The target is a bacterial CMP/dCMP-type deaminase domain-containing protein, with the sequence: MVSDEIISIILQLQHEAIASGNPPFAAVLIADGKVISSSCNKSRSTGDPLQHAEMLTIRSAIENHGSEILLKAHLISSNEPCPMCIGACIWSGIREVTYFLPQEQVAAIRGWGKFMSAHNIAAADDSGILVHGPIEHDGMRKMHQDFWTAERNYSIRIEDQGIPR

The starting design is a 65-residue minibinder: SEENRRLTKLIKEAIEVIEELAEEAEEAVDDGDTERAIDVIDEIRATIEYLSMVLNRLRKNLKNQ

Predicted structure:
Amino acid sequence: MVSDEIISIILQLQHEAIASGNPPFAAVLIADGKVISSSCNKSRSTGDPLQHAEMLTIRSAIENHGSEILLKAHLISSNEPCPMCIGACIWSGIREVTYFLPQEQVAAIRGWGKFMSAHNIAAADDSGILVHGPIEHDGMRKMHQDFWTAERNYSIRIEDQGIPR
Amino acid sequence: SEENRRLTKLIKEAIEVIEELAEEAEEAVDDGDTERAIDVIDEIRATIEYLSMVLNRLRKNLKNQ
Repeated sequence: MVSDEIISIILQLQHEAIASGNPPFAAVLIADGKVISSSCNKSRSTGDPLQHAEMLTIRSAIENHGSEILLKAHLISSNEPCPMCIGACIWSGIREVTYFLPQEQVAAIRGWGKFMSAHNIAAADDSGILVHGPIEHDGMRKMHQDFWTAERNYSIRIEDQGIPR
Repeated sequence: SEENRRLTKLIKEAIEVIEELAEEAEEAVDDGDTERAIDVIDEIRATIEYLSMVLNRLRKNLKNQ
């Protein structure tokens, strides 16, 4: 169960990602009942494909609080973590992950994608990491619907005008 | 061990996903959809990062048996 406060932070971060030209992925880390770190995706704006919201959130928590805080942290993500991100959770000692939108939903919206299941990755791991989800949320889904629809329309116009990407 | 067998299954799945994404990247390139091609390639790279982690852990587990 995710509080309305956390959901509001995630929605704000998704909006921030879009405002910066990034896909609307967002993540929050909670420890001792408090948000200790949060971030949105920055992969497109930085040109670094590894700057997923989960990766940035974990890195920031380590930087500001030290790595031991991750042993009691709960990652909450707008989207099912990709294999890299769930692997980072496992490697860093995070034991609990909750996500809203499953990867299949975003793949259907944007028209492409194949991913490994975060549940399958967690089940194969002996650390005891727990993955919870999916959790239906209309607002988080709408952010993706709007972003990926606008993305396709923009790409079509640029290609029709001969403008390089 | 049981963990090691699960890790080998994850290695195989990661390779299958990379192959499927490579086909999607080829399609995007053939279609002239450069933005989609780059996005798919980036997903391949993220999957490779995971595969590398699993290979390292399996190797470590085998050395410690």

Two binder helices cover the site. Helix 1 runs along the target from G113–M116 to I121, A124 and D126. Helix 2 reaches from target R44 and W112 across a largely nonpolar patch that includes P49, L50, M84 and W91. All structures and binding changes are computed predictions, and none is confirmed by measurement. Each replacement is made in the best design so far, called the reference, and compared with it.

## Trial 1: L10H

L10H is predicted to be unfavorable for binding. L10, on helix 1, rests against target M116, I121 and A124, whereas the histidine variant cannot be placed reliably. A polar ring probably suits this nonpolar surface poorly, and leucine stays.

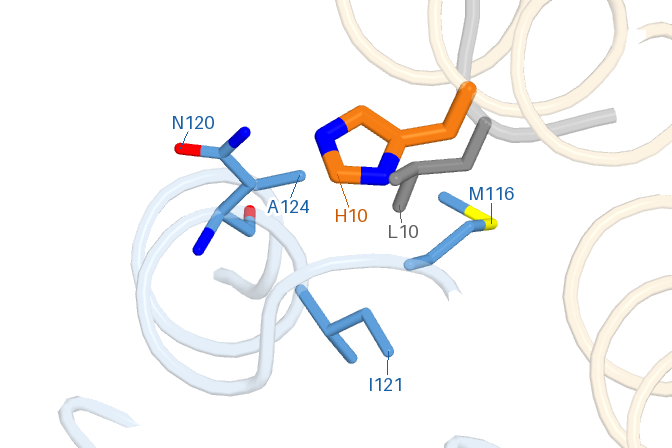
L10H beside target M116, I121 and A124, with the old side chain in gray, the new one in orange and target residues in blue. Here and below, any dashes link polar atoms that lie close in one sampled model; the discussion ignores those that don't recur across predictions.

## Trial 2: L21W

Modelled binding is weaker for L21W than for the reference. L21, farther along helix 1, lies against target K114. The variant has no dependable bound structure, so crowding of the target loop by the indole is only a possible cause. Leucine is retained.

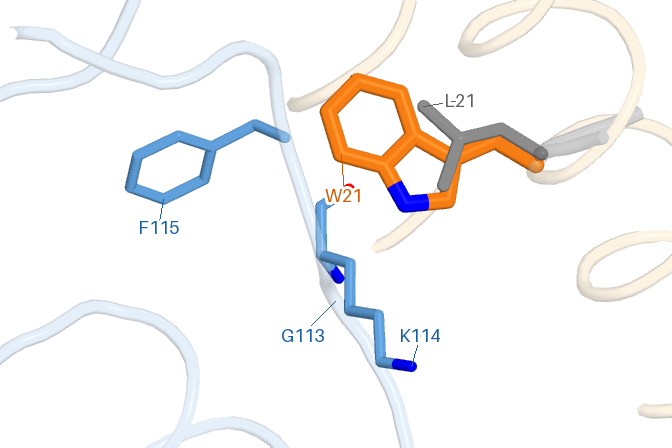
L21W with target G113, K114 and F115.

## Trial 3: V40W

Against the reference, V40W loses heavily on predicted affinity. V40, on helix 2, touches target W112, and with tryptophan here the binder's placement becomes uncertain. The space probably fits only a compact side chain, and valine stays.

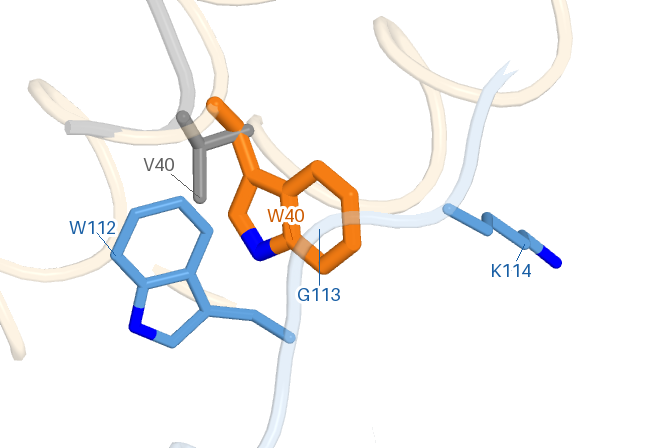
V40W near target W112, G113 and K114.

## Trial 4: E35W

E35W pushes predicted binding upward. E35, early in helix 2, forms a salt bridge with target R165 but sits near the like charge of target E151. Tryptophan gives up the bridge and lies against target R44 and E151. Relief of repulsion, added packing or both may account for the gain. This variant becomes the reference.

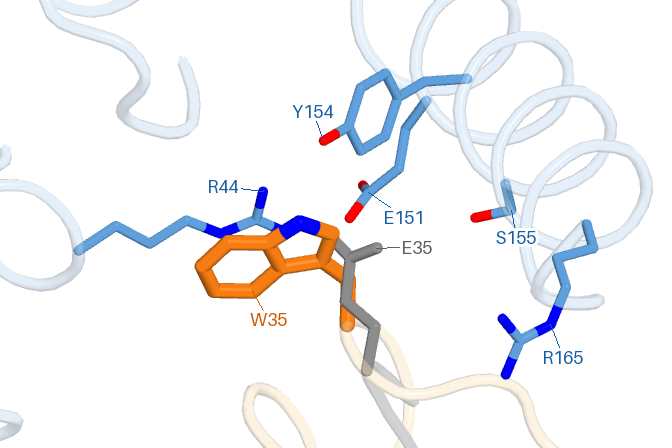
E35W among target R44, E151 and R165.

## Trial 5: E3Y

E3Y is computed to bind far better than the reference. E3, at the start of helix 1, puts a negative charge against target D126. Tyrosine contacts both target D125 and D126 and hydrogen-bonds to D125, while binder R57 gains contact with target W91. A neutral hydrogen-bond donor plausibly suits this acidic patch better than another acid. The new reference carries E3Y+E35W.

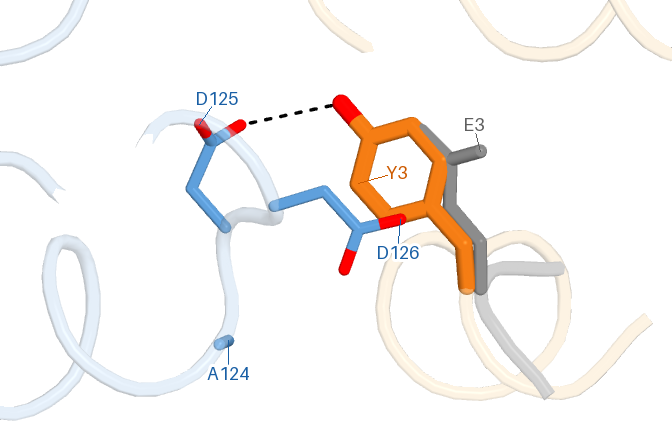
E3Y beside target A124, D125 and D126.

## Trial 6: A14I

There is reason to expect that A14I makes binding much weaker. Both side chains touch target M116 from helix 1, but with isoleucine, binder R6 loses target A124 and binder L10 loses target I121 and A124. The extra bulk appears to prop the helix away from the surface. Alanine is kept.

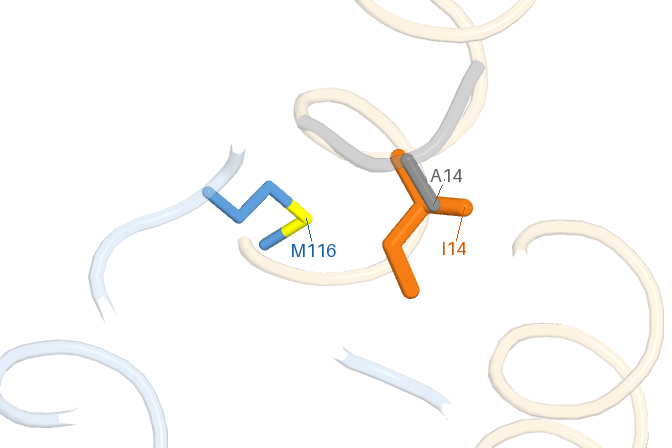
A14I with target M116.

## Trial 7: D39I

The predicted effect of D39I on binding is unfavorable. D39, on helix 2, forms a salt bridge with target R44 and touches target W112, though it lies near acidic target E151. Isoleucine contacts target W112 and W148, and binder E43 gains a bridge to target R110. However, binder W35 loses target R44, and binder E24 loses packing against target G113. The original charge pair seems worth more than the added nonpolar contact, and aspartate stays.

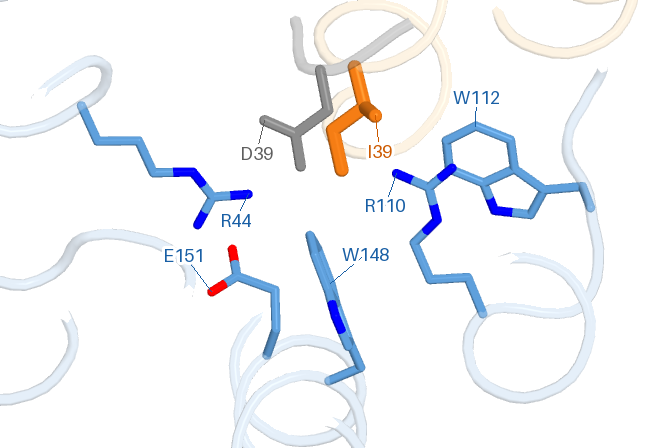
D39I among target R44, W112, W148 and E151.

## Trial 8: E49L

Relative to the reference, E49L gives much weaker modelled binding. E49, on helix 2, lies across target L50 and M84, while leucine reaches only M84. Elsewhere, binder Y3 loses its hydrogen bond to target D125, and binder V17 and L21 lose target K114. New contacts from binder E13 to target N120 and binder T47 to target M116 suggest a shifted fit, though its cause is unclear. Glutamate is retained.

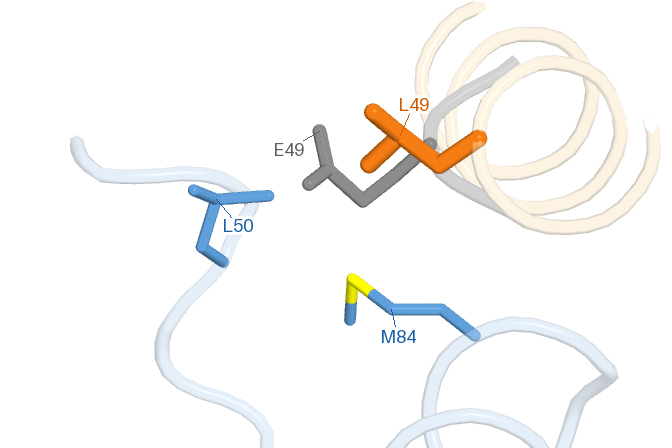
E49L beside target L50 and M84.

## Trial 9: V40Y

V40Y falls far behind the reference on predicted affinity. Tyrosine still touches target W112, and binder M53 gains target A88, but binder V17 loses target F115 and binder E24 loses its hydrogen bond and packing with target G113. As with tryptophan, a large ring probably leaves too little room for the target loop. Valine again stays.

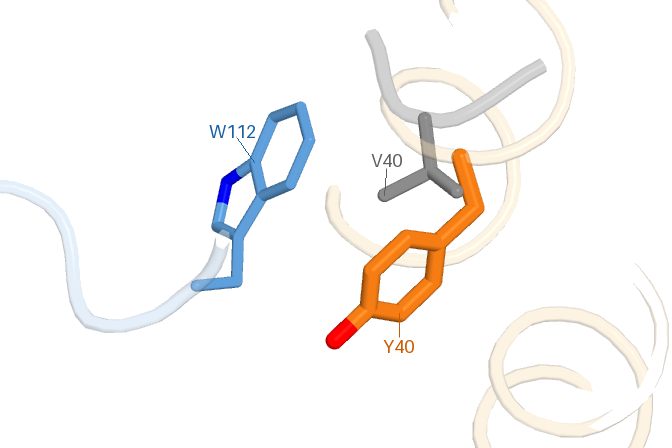
V40Y with target W112.

## Trial 10: L21Q

L21Q leaves predicted binding about where it is. Glutamine exchanges packing against target K114 for a hydrogen bond to its backbone. Binder V17 loses target K114, while binder E43 gains target R110 and W112. These changes may offset one another, and the reference keeps leucine.

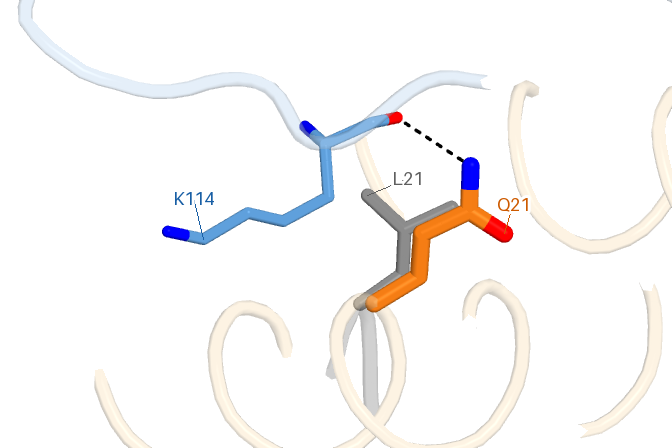
L21Q beside target K114.

## Trial 11: W35Q

W35Q is computed to bind better than the reference. Either side chain rests on target R44, but with glutamine, binder L21 gains target G113, and binder E24 gains contact with target W112 and a salt bridge to target K114. Since two very different neutral residues both improve on glutamate, removing the charge probably matters more than adding a ring. Q35 joins Y3 in the reference.

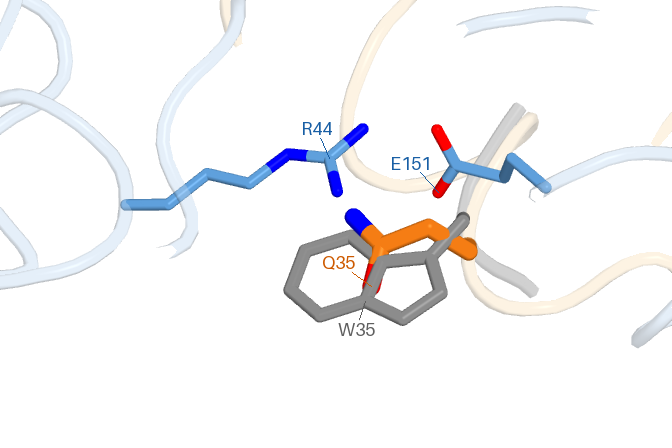
W35Q near target R44 and E151.

## Trial 12: E24F

E24F is expected to make binding neither stronger nor weaker. E24, late in helix 1, touches target W112–K114, with a hydrogen bond to the G113 backbone and a salt bridge to K114. Phenylalanine keeps only the packing against target W112 and G113. New bridges from binder E20 and E43 to target K114 and R110, respectively, may compensate. Glutamate remains.

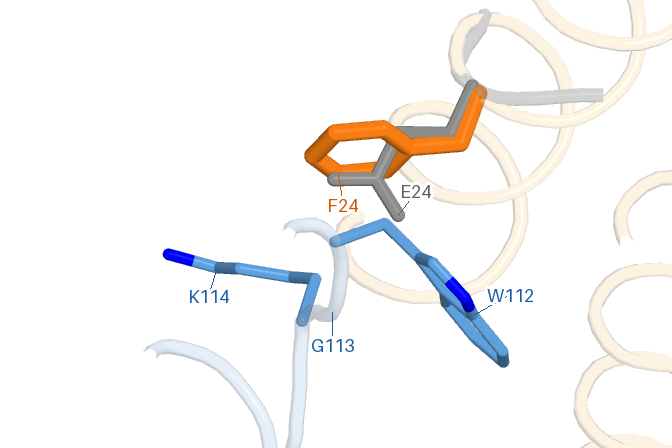
E24F with target W112, G113 and K114.

## Trial 13: Y3Q

Y3Q has an unfavorable predicted effect on binding. Glutamine touches target D126 but lacks tyrosine's packing and hydrogen bond with target D125. Binder R57 trades target W91 for a salt bridge to that aspartate, and binder E24 loses its bridge to target K114. Tyrosine thus appears to offer more than neutrality, and it is kept.

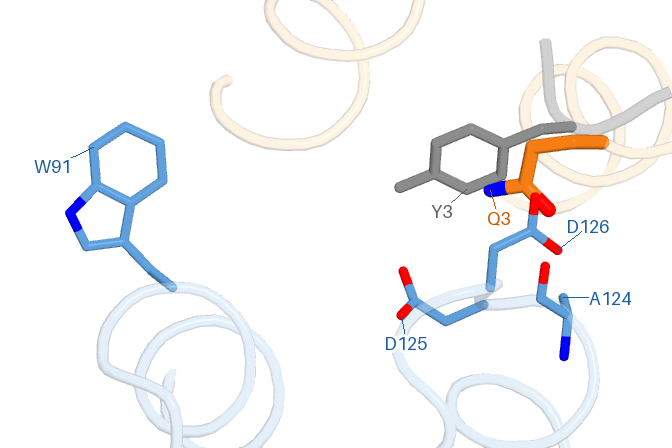
Y3Q near target W91, D125 and D126.

## Trial 14: R36K

R36K and the reference are about equivalent in modelled binding. Both long, basic side chains lie against target W112 from helix 2, which may explain the tolerance. Binder E24 loses its bridge to target K114 at no evident cost. Arginine stays.

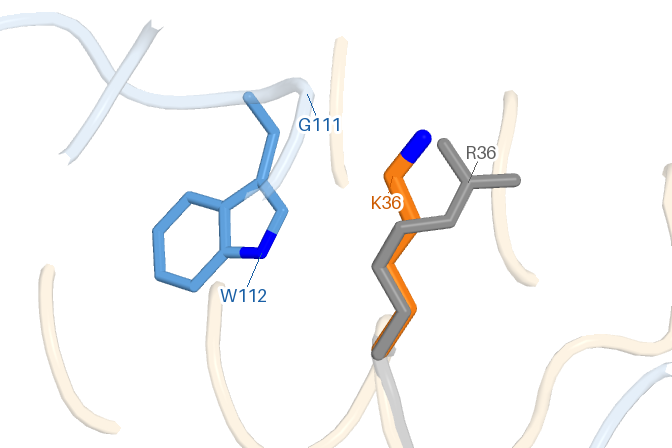
R36K beside target G111 and W112.

## Trial 15: A46I

Against the reference, A46I loses on predicted affinity. A46, midway along helix 2, touches target M84, and isoleucine also reaches target L50, H52 and C82. The added contacts do not explain the loss, although crowding is possible. Alanine is retained.

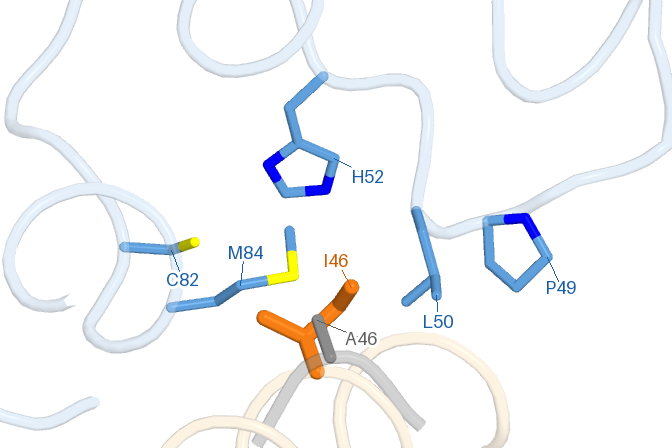
A46I among target L50, H52, C82 and M84.

## Trial 16: E24Q

E24Q moves predicted binding in neither direction. Glutamine keeps the packing and backbone hydrogen bond at target G113 but loses target W112 and K114. Together with E24F, this suggests that the charge here is dispensable. The reference is unchanged.

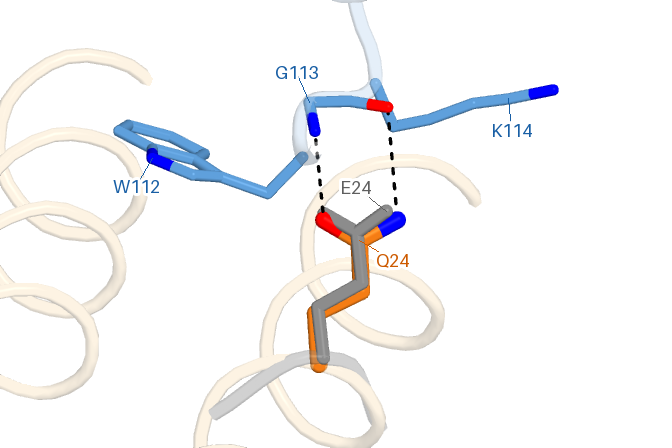
E24Q with target W112, G113 and K114.

## Trial 17: Y50N

Y50N is computed to bind far worse than the reference. Y50, on helix 2, nestles among target P83, G87, W91, M116 and I121, and the variant yields no trustworthy complex. Short, polar asparagine probably cannot fill this hydrophobic space. Tyrosine stays.

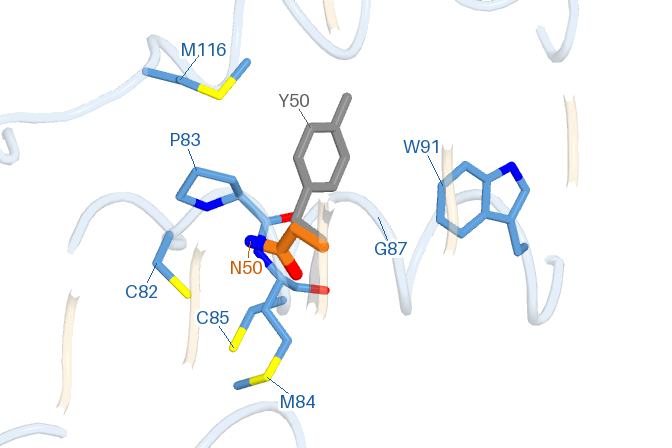
Y50N, laid onto the earlier design's pose, with target P83, G87, W91 and M116.

## Overall result

The best design carries E3Y+E35Q: SEYNRRLTKLIKEAIEVIEELAEEAEEAVDDGDTQRAIDVIDEIRATIEYLSMVLNRLRKNLKNQ

It is predicted to bind far better than the start, and its interface is modelled with confidence.

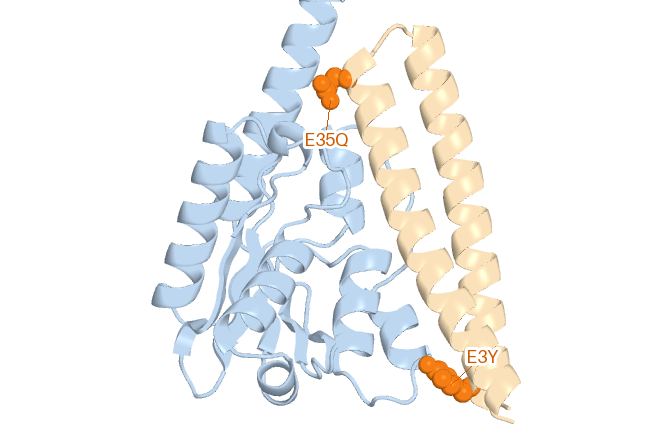
The final complex, with the target in pale blue, the binder in pale orange and side chains that differ from the start as orange spheres.

The predictions favor a nonpolar core, with aromatic binder Y50 and aliphatic binder L10 covering the surface around target I121. They favor small side chains at binder positions 14, 40 and 46, opposite target M116, W112 and M84, where every larger replacement tried lowers predicted binding.

Charge preferences are local. The favored binder has tyrosine at position 3 beside target D125 and D126, and neutral glutamine at position 35 near target R44 and E151. It keeps D39 paired with target R44 and E49 lying across target L50 and M84. Binder position 24 tolerates phenylalanine or glutamine, 36 accepts lysine, and 21 accepts glutamine but not tryptophan. The predictions argue against glutamate at binder positions 3 and 35, aliphatic replacements at 39 and 49, polar replacements at 10 and 50, and added bulk where the helices already sit close to the target.